Designing a minibinder against an Actinomycetes DUF6998 domain-containing protein

Target sequence: MDAVARVAELIRQRNLIDAELAACIGRPALVGHLGEWIASQVFGVELEHHATAKGIDGRFADGRTVNVKWYLEREGLIDLCPVDGPDLYLVMTGPKAPPVSSRGSTRPMTVNAVYLFDGATLVSDLLSRGRKIGVASSVRTALWDEAEIYPCRSNRFVLTSEQLEWLALLGHGA

Starting binder sequence: QTRRERIMELFEEARDTVLDRDPEDNDLSDDEYIRAVFRFFAKHLGFDEEDYEALFAEFLEFFYQ

Predicted complex (target, then binder):
């Protein structure tokens, strides 16, 4: 099989998989849409249907607002809302991966850890260090460690056995 | 906003963020940090991932001039 024919075949297979994912989640199979769907199904986030809620993807049952992120690696950076941000950031990451090639190779979409950040804490820490809040905000390792709810257990967000089983399934990248 | 204007916005925003780095903020090497910041802004500004390698090469020329 020549290289063009092989790539064309793989593209067809990818399109079929994406269509099945889109049918499952009711939206195109983009990483952001998948992340929001996971937040809804696994963590009980009620998603906002209005695209005008900047920085707010949904709410937990207790009314706290949340923005959902899924990064394929934990690089220590988070896109934060600079003004009137959510109460919480629910951040799913892939592995703390070894360095990727300088060519920026793609990592598989996996959930290896989950972090629940208090938005006010992130803002306060950044401001105390004289940093602006926004795209690619640098979040200190200690705050990542404090925010972790999976795989390290946390009293701040107790996960059920079913939730842990679902997260284990999402952590299998290949 | 034109593609050229978006590219300049990408380069300027990424550069400003990289220059504001505090080495105590994360464990990334300089190369890892520069690339990560670039990628975050490229996504934020709506660039396709297929363009990232070429744009990043141009960004490095812009950044180190």
């Amino acid at each position: 099989m020549d290289a063009v024919a092989r790539v064309a075949e793989l593209i067809r297979q990818r399109n079929l998989i994406d269509a099945e994912l889109a049918a499952c989640i009711g939206r195109p199979a983009l990483v952001g849409h998948l992340g929001e769907w996971i937040a809804s199904q696994v963590f009980g986030v009620e998603l906002e249907h209005h695209a005008t809620a900047k920085g707010i993807d949904g709410r937990f049952a207790d009314g706290r607002t949340v923005n959902v992120k899924w990064y394929l690696e934990r690089e220590g950076l988070i896109d934060l809302c600079p003004v009137d941000g959510p109460d919480l950031y629910l951040v799913m990451t892939g592995p703390k991966a070894p360095p990727v090639s300088s060519r920026g190779s793609t990592r598989p979409m996996t959930v290896n850890a989950v972090y629940l950040f208090d938005g006010a804490t992130l803002v306060s820490d950044l401001l105390s260090r004289g940093r602006k809040i926004g795209v690619a905000s640098s979040v200190r390792t200690a705050l990542w460690d404090e925010a972790e709810i999976y795989p390290c257990r946390s009293n701040r967000f107790v996960l059920t056995s079913e939730q842990l089983e679902w997260l284990a399934l999402l952590g299998h990248g290949a | 906003q034109t593609r050229r204007e978006r590219i300049m916005e990408l380069f300027e925003e990424a550069r400003d963020t990289v220059l504001d780095r505090d080495p105590e903020d994360n464990d990334l090497s300089d190369d890892e940090y520069i690339r990560a910041v670039f990628r975050f802004f490229a996504k934020h500004l709506g660039f396709d991932e297929e363009d990232y390698e070429a744009l990043f090469a141009e960004f490095l020329e812009f950044f180190y001039q």

All structures and binding outcomes described here were predicted by a model, not measured.

The first candidate changed binder Arg39 to Ile, and its binding outlook was likely negative. Arg39, in the second helix, had formed a salt bridge with target Glu75. Isoleucine made no steady contact, so the lost charge pair probably explained the decline. The starting design remained the parent.

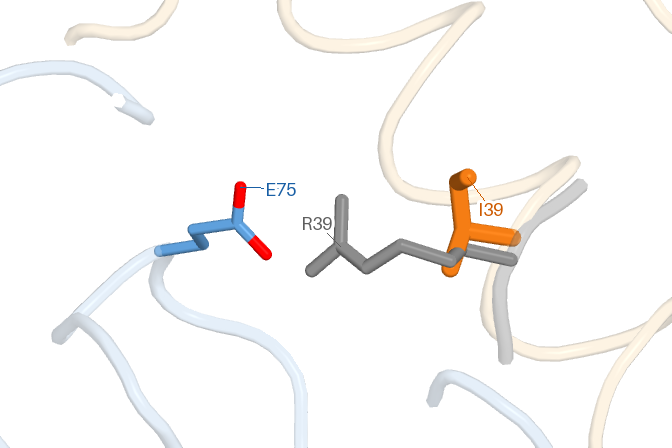
Arg39 to Ile near target Glu75, with the old side chain gray, the new one orange and target residues blue. Throughout, dashed lines are the polar contacts of just the one model drawn; a bond that most other predictions lack is treated as absent in the text.

Phe40 to Arg with Glu53 to Asp amounted to a neutral change for predicted binding. Phe40 had lain against target Tyr71, Leu77, Ile78, Asp79, Val135 and Ala136. Arginine kept part of that packing, paired with Glu75 and Asp79, and hydrogen-bonded to the Leu77 backbone. However, binder Arg39 lost its salt bridge, and Asp53 only grazed target Arg103. The parent was kept.

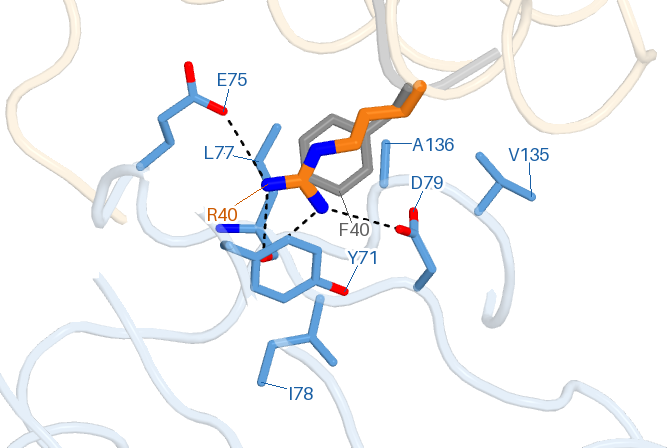
Phe40 to Arg among target Tyr71, Glu75, Leu77 and Asp79.

The next candidate combined Asp20 to Gln, Asp25 to Val and Arg35 to Gln; modelled binding dropped sharply. No reliable complex emerged, and the changes were discarded. Both aspartates had paired with target Arg131, and Asp25 also with Arg129, while Arg35 had hardly touched the target. Lost charge pairing was a plausible but untested cause.

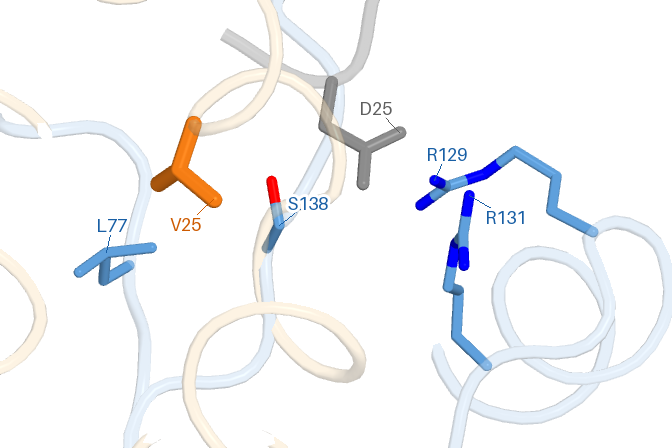
Asp25 to Val, overlaid on the parent's pose, near target Arg129, Arg131 and Ser138.

In predicted binding, the Asn26 to Glu variant was severely impaired. This loop asparagine had hydrogen-bonded to target Ser138. A longer, charged side chain may have fitted poorly, but the model could not place the binder with confidence. Asn26 stayed.

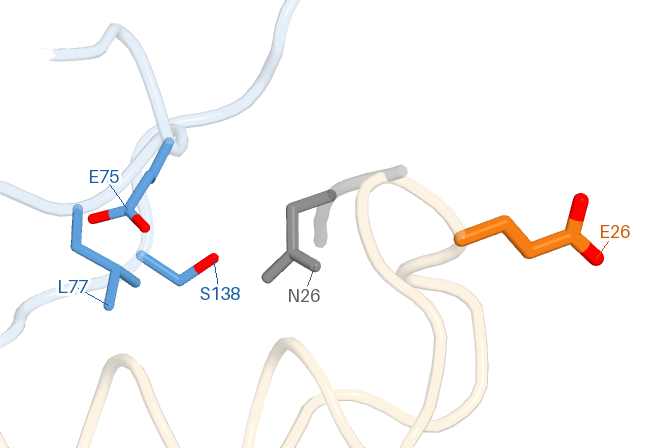
Asn26 to Glu, overlaid on the parent's pose, near target Glu75, Leu77 and Ser138.

For Glu32 to Leu with Phe40 to Arg, the binding outlook was likely positive. Glu32, in the second helix, had only brushed target Pro99, whereas leucine packed against Pro99, Val100 and Ser101, a largely nonpolar stretch. Arg40 again bridged to target Glu75 and Asp79. The earlier neutral result with Arg40 hinted that leucine mattered. This candidate became the parent.

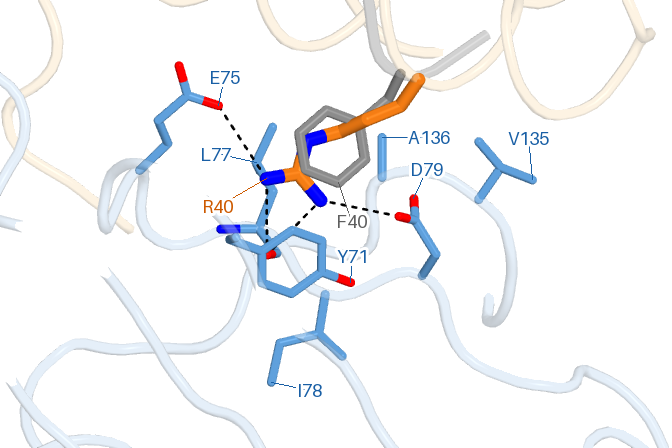
Phe40 to Arg beside target Glu75, Leu77, Asp79 and Ala136.

Arg35 to Glu with Glu53 to Asp was a predicted upgrade to binding. Neither old residue had held a steady contact. Glu35 hydrogen-bonded to target Ser101 and Ser102, including the latter's backbone, as suits a carboxylate facing hydroxyl and amide groups. Asp53, in the third helix, settled against target Arg103. Both changes were carried forward, their separate contributions unknown.

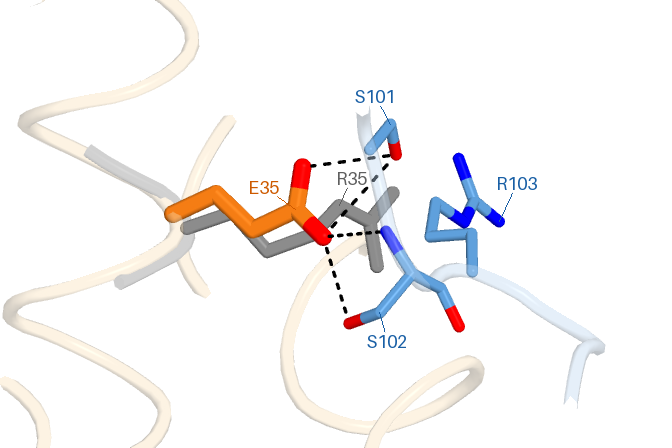
Arg35 to Glu beside target Ser101, Ser102 and Arg103.

With Asn26 to Leu, binding dropped in the model. Leucine rested on target Gly76 but could not replace the hydrogen bond to Ser138. Since glutamate had also fared poorly, the position appeared to prefer a small, neutral, polar residue. The parent stood.

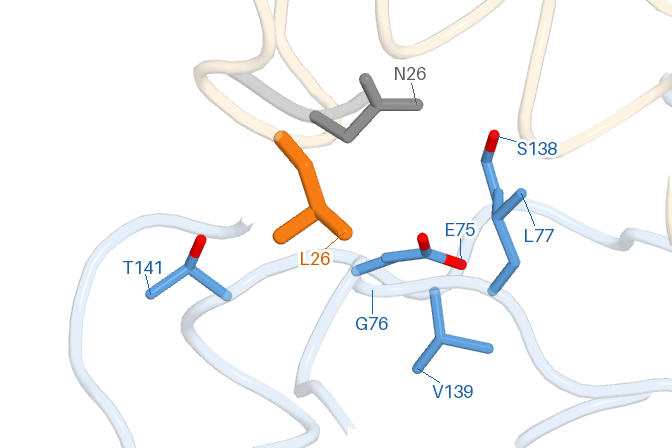
Asn26 to Leu near target Gly76 and Ser138.

The Arg40 to Met variant had impaired predicted binding. Methionine still packed against target Tyr71, Leu77 and Ala136, but gave up the salt bridges to Glu75 and Asp79 and the hydrogen bond to Leu77. Binder Glu35 also lost its hold on target Ser102. Packing alone seemed insufficient, and Arg40 was retained.

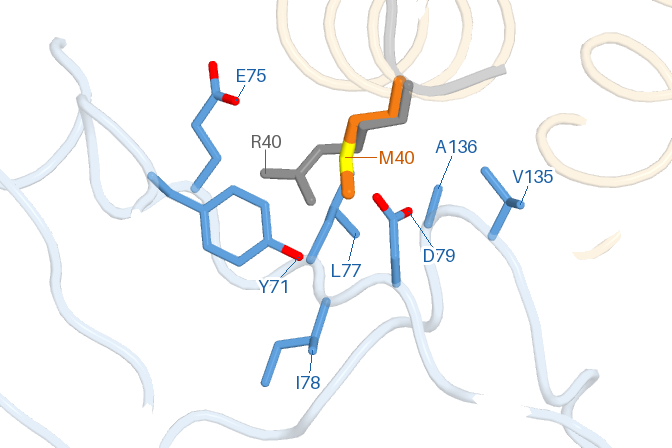
Arg40 to Met among target Tyr71, Glu75, Leu77 and Asp79.

Returning Leu32 to Glu gave a binding outlook that was likely strongly negative. Glutamate kept contact with target Pro99 but not Val100 or Ser101, and binder Glu35 lost its bond to the target Ser102 backbone. This single reversal confirmed the value of leucine in the model, probably as a hydrophobic anchor. Leu32 stayed.

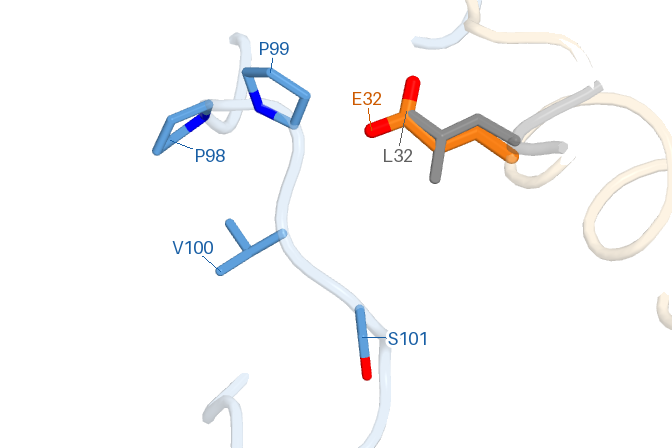
Leu32 to Glu beside target Pro99, Val100 and Ser101.

Together, Asp22 to Trp, Arg40 to Phe and Phe56 to Gln were a predicted downgrade to binding. Asp22 had packed on target Arg131, which Trp22 held only through a backbone hydrogen bond. Phe40, like methionine, offered packing without salt bridges, and Gln56 lost the contact that Phe56 had made with target Arg103. Any of these could have contributed, and none was kept.

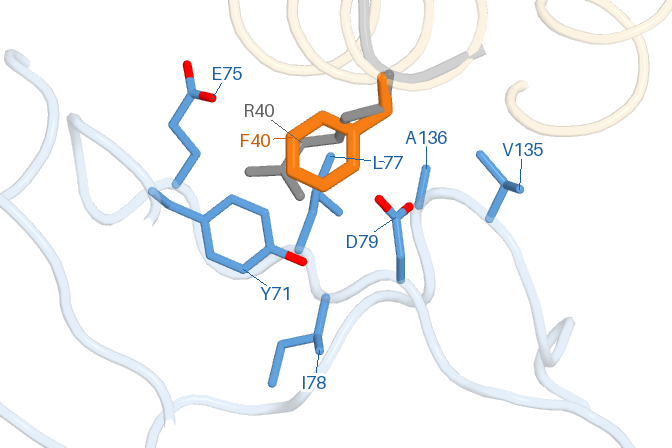
Arg40 to Phe among target Tyr71, Glu75, Leu77 and Asp79.

Another candidate carried Thr17 to Gln, Phe41 to Ile and Ala57 to Asp; modelled binding rose. Thr17, in the first helix, had scarcely reached the target, but the longer glutamine hydrogen-bonded to the backbone of Val135 and Ala136. Asp57 turned a faint contact with target Arg103 into a salt bridge, and binder Asp53 formed one too. Ile41 touched target Val135 more lightly than phenylalanine had. The changes entered the parent together, and none could be credited alone.

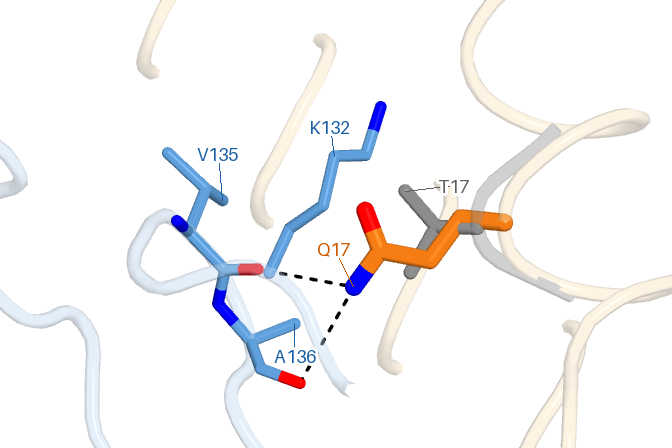
Thr17 to Gln near target Lys132, Val135 and Ala136.

Predicted binding was improved in the Asp25 to Asn variant. This loop residue gave up salt bridges with target Arg129 and Arg131 for hydrogen bonds to Ser138 and the backbone of Gly76 and Val139. An amide can donate hydrogen bonds where a carboxylate cannot, which may have seated the loop better, even though binder Asn26 let go of target Ser138. This became the parent.

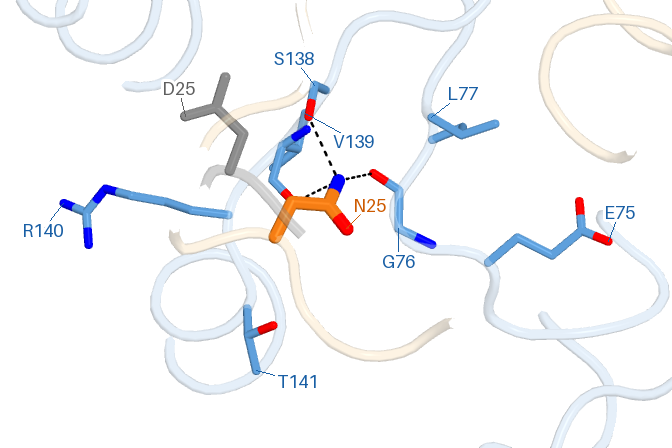
Asp25 to Asn among target Gly76, Ser138 and Val139.

For Asp20 to Met with Asp53 to Phe, the binding outlook was likely strongly negative. Met20 still packed on target Arg131 and Lys132, but lost the salt bridge to the former and the hydrogen bond to the latter's backbone. Binder Asp22 also lost its pairing with Arg131. Phe53, like aspartate, lay against target Arg103. Removing acids from basic surroundings probably hurt, and the parent was kept.

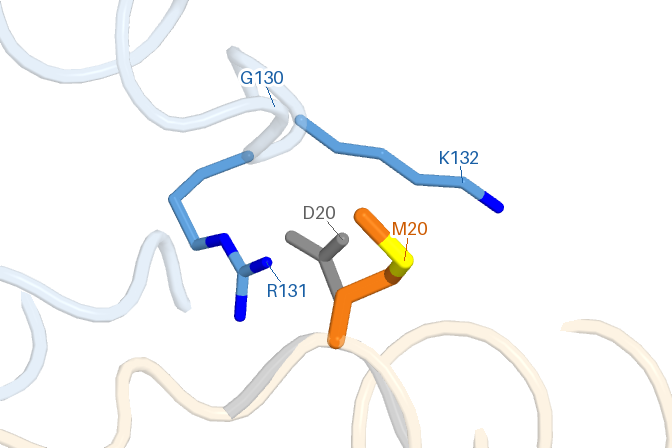
Asp20 to Met beside target Arg131 and Lys132.

Asp20 to Glu, Arg21 to Leu and Asp53 to Glu made a large predicted downgrade to binding. No dependable pose was found, and the candidate was set aside. Both acids kept their charge, and Arg21 had only skimmed target Arg131 and Ser138, so the contacts offered no clear explanation. The short reach of aspartate may have mattered.

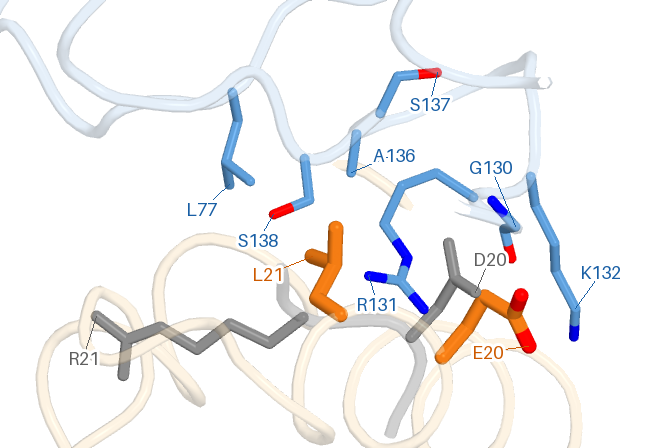
Asp20 to Glu and Arg21 to Leu, overlaid on the parent's pose, near target Arg131, Lys132 and Ser138.

With Asp16 to Gln and Glu24 to Lys, binding fell steeply in the model. The complex could not be placed reliably. Asp16 had made only slight contact with target Lys132, but Glu24, in the loop, had paired with Arg129 and Arg140 and hydrogen-bonded through its backbone to Thr141. Repulsion between lysine and those arginines was the likelier cause. Neither change was adopted.

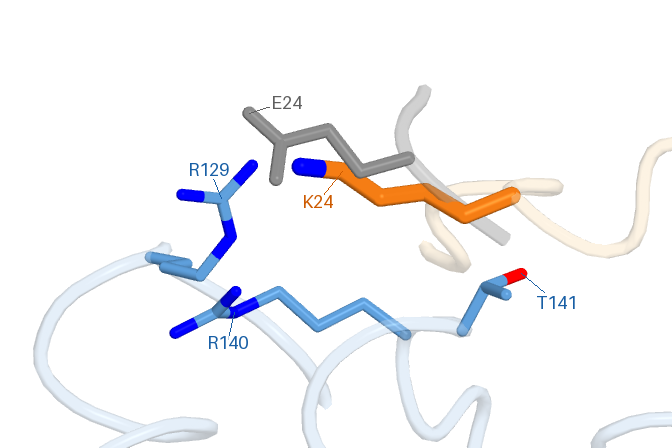
Glu24 to Lys, overlaid on the parent's pose, near target Arg129, Arg140 and Thr141.

The Asp27 to Glu and Leu28 to Ile variant was essentially unchanged in predicted binding. Glu27 preserved the salt bridge with target Arg74, but exchanged a hydrogen bond to Thr141 for packing and approached the like-charged Asp145. Ile28 kept contact with target Glu75 but not Pro99. The loop apparently tolerated these similar side chains, and the parent remained.

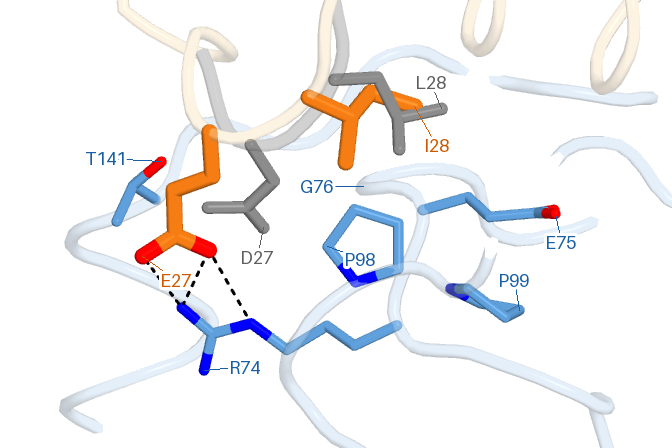
Asp27 to Glu and Leu28 to Ile near target Arg74, Glu75, Pro99 and Thr141.

The best design was therefore the Asp25 to Asn candidate, which also carried Gln17, Leu32, Glu35, Arg40, Ile41, Asp53 and Asp57. Its modelled interface was confident, and its predicted binding far exceeded that of the start.

Final binder sequence: QTRRERIMELFEEARDQVLDRDPENNDLSDDLYIEAVFRRIAKHLGFDEEDYDALFDEFLEFFYQ

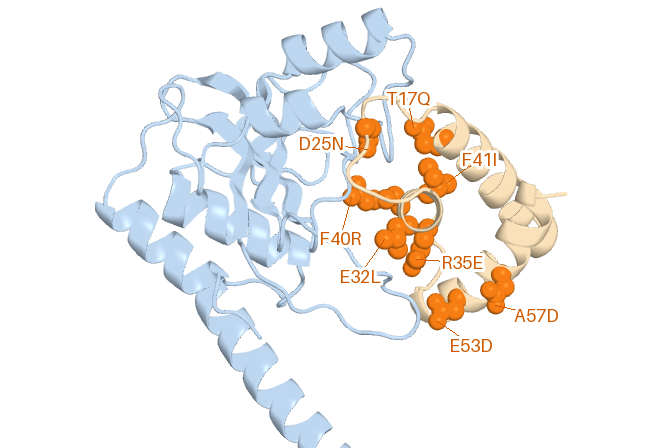
The final complex, with the target pale blue, the binder pale orange and side chains that differ from the start as orange spheres.

For this target, the predictions favored a hydrophobic leucine at binder position 32, against target Val100 and Ser101, and arginine at 40, packing on Tyr71 and Leu77 while pairing with Glu75 and Asp79. In the binder's loop they favored asparagines at 25 and 26, which finally hydrogen-bonded to the target around Gly76 and Ser138 to Thr141. Acids at 20, 22, 24 and 27 complemented target Arg131, Arg129, Arg140 and Arg74. With support only from combined changes, they also favored Gln17 by target Ala136, Glu35 by Ser101 and Ser102, and aspartates at 53 and 57 by Arg103. They disfavored glutamate at 32, nonpolar replacements for Arg39 or Arg40, larger residues at 26, and combinations that replaced Asp20 or made position 24 positive.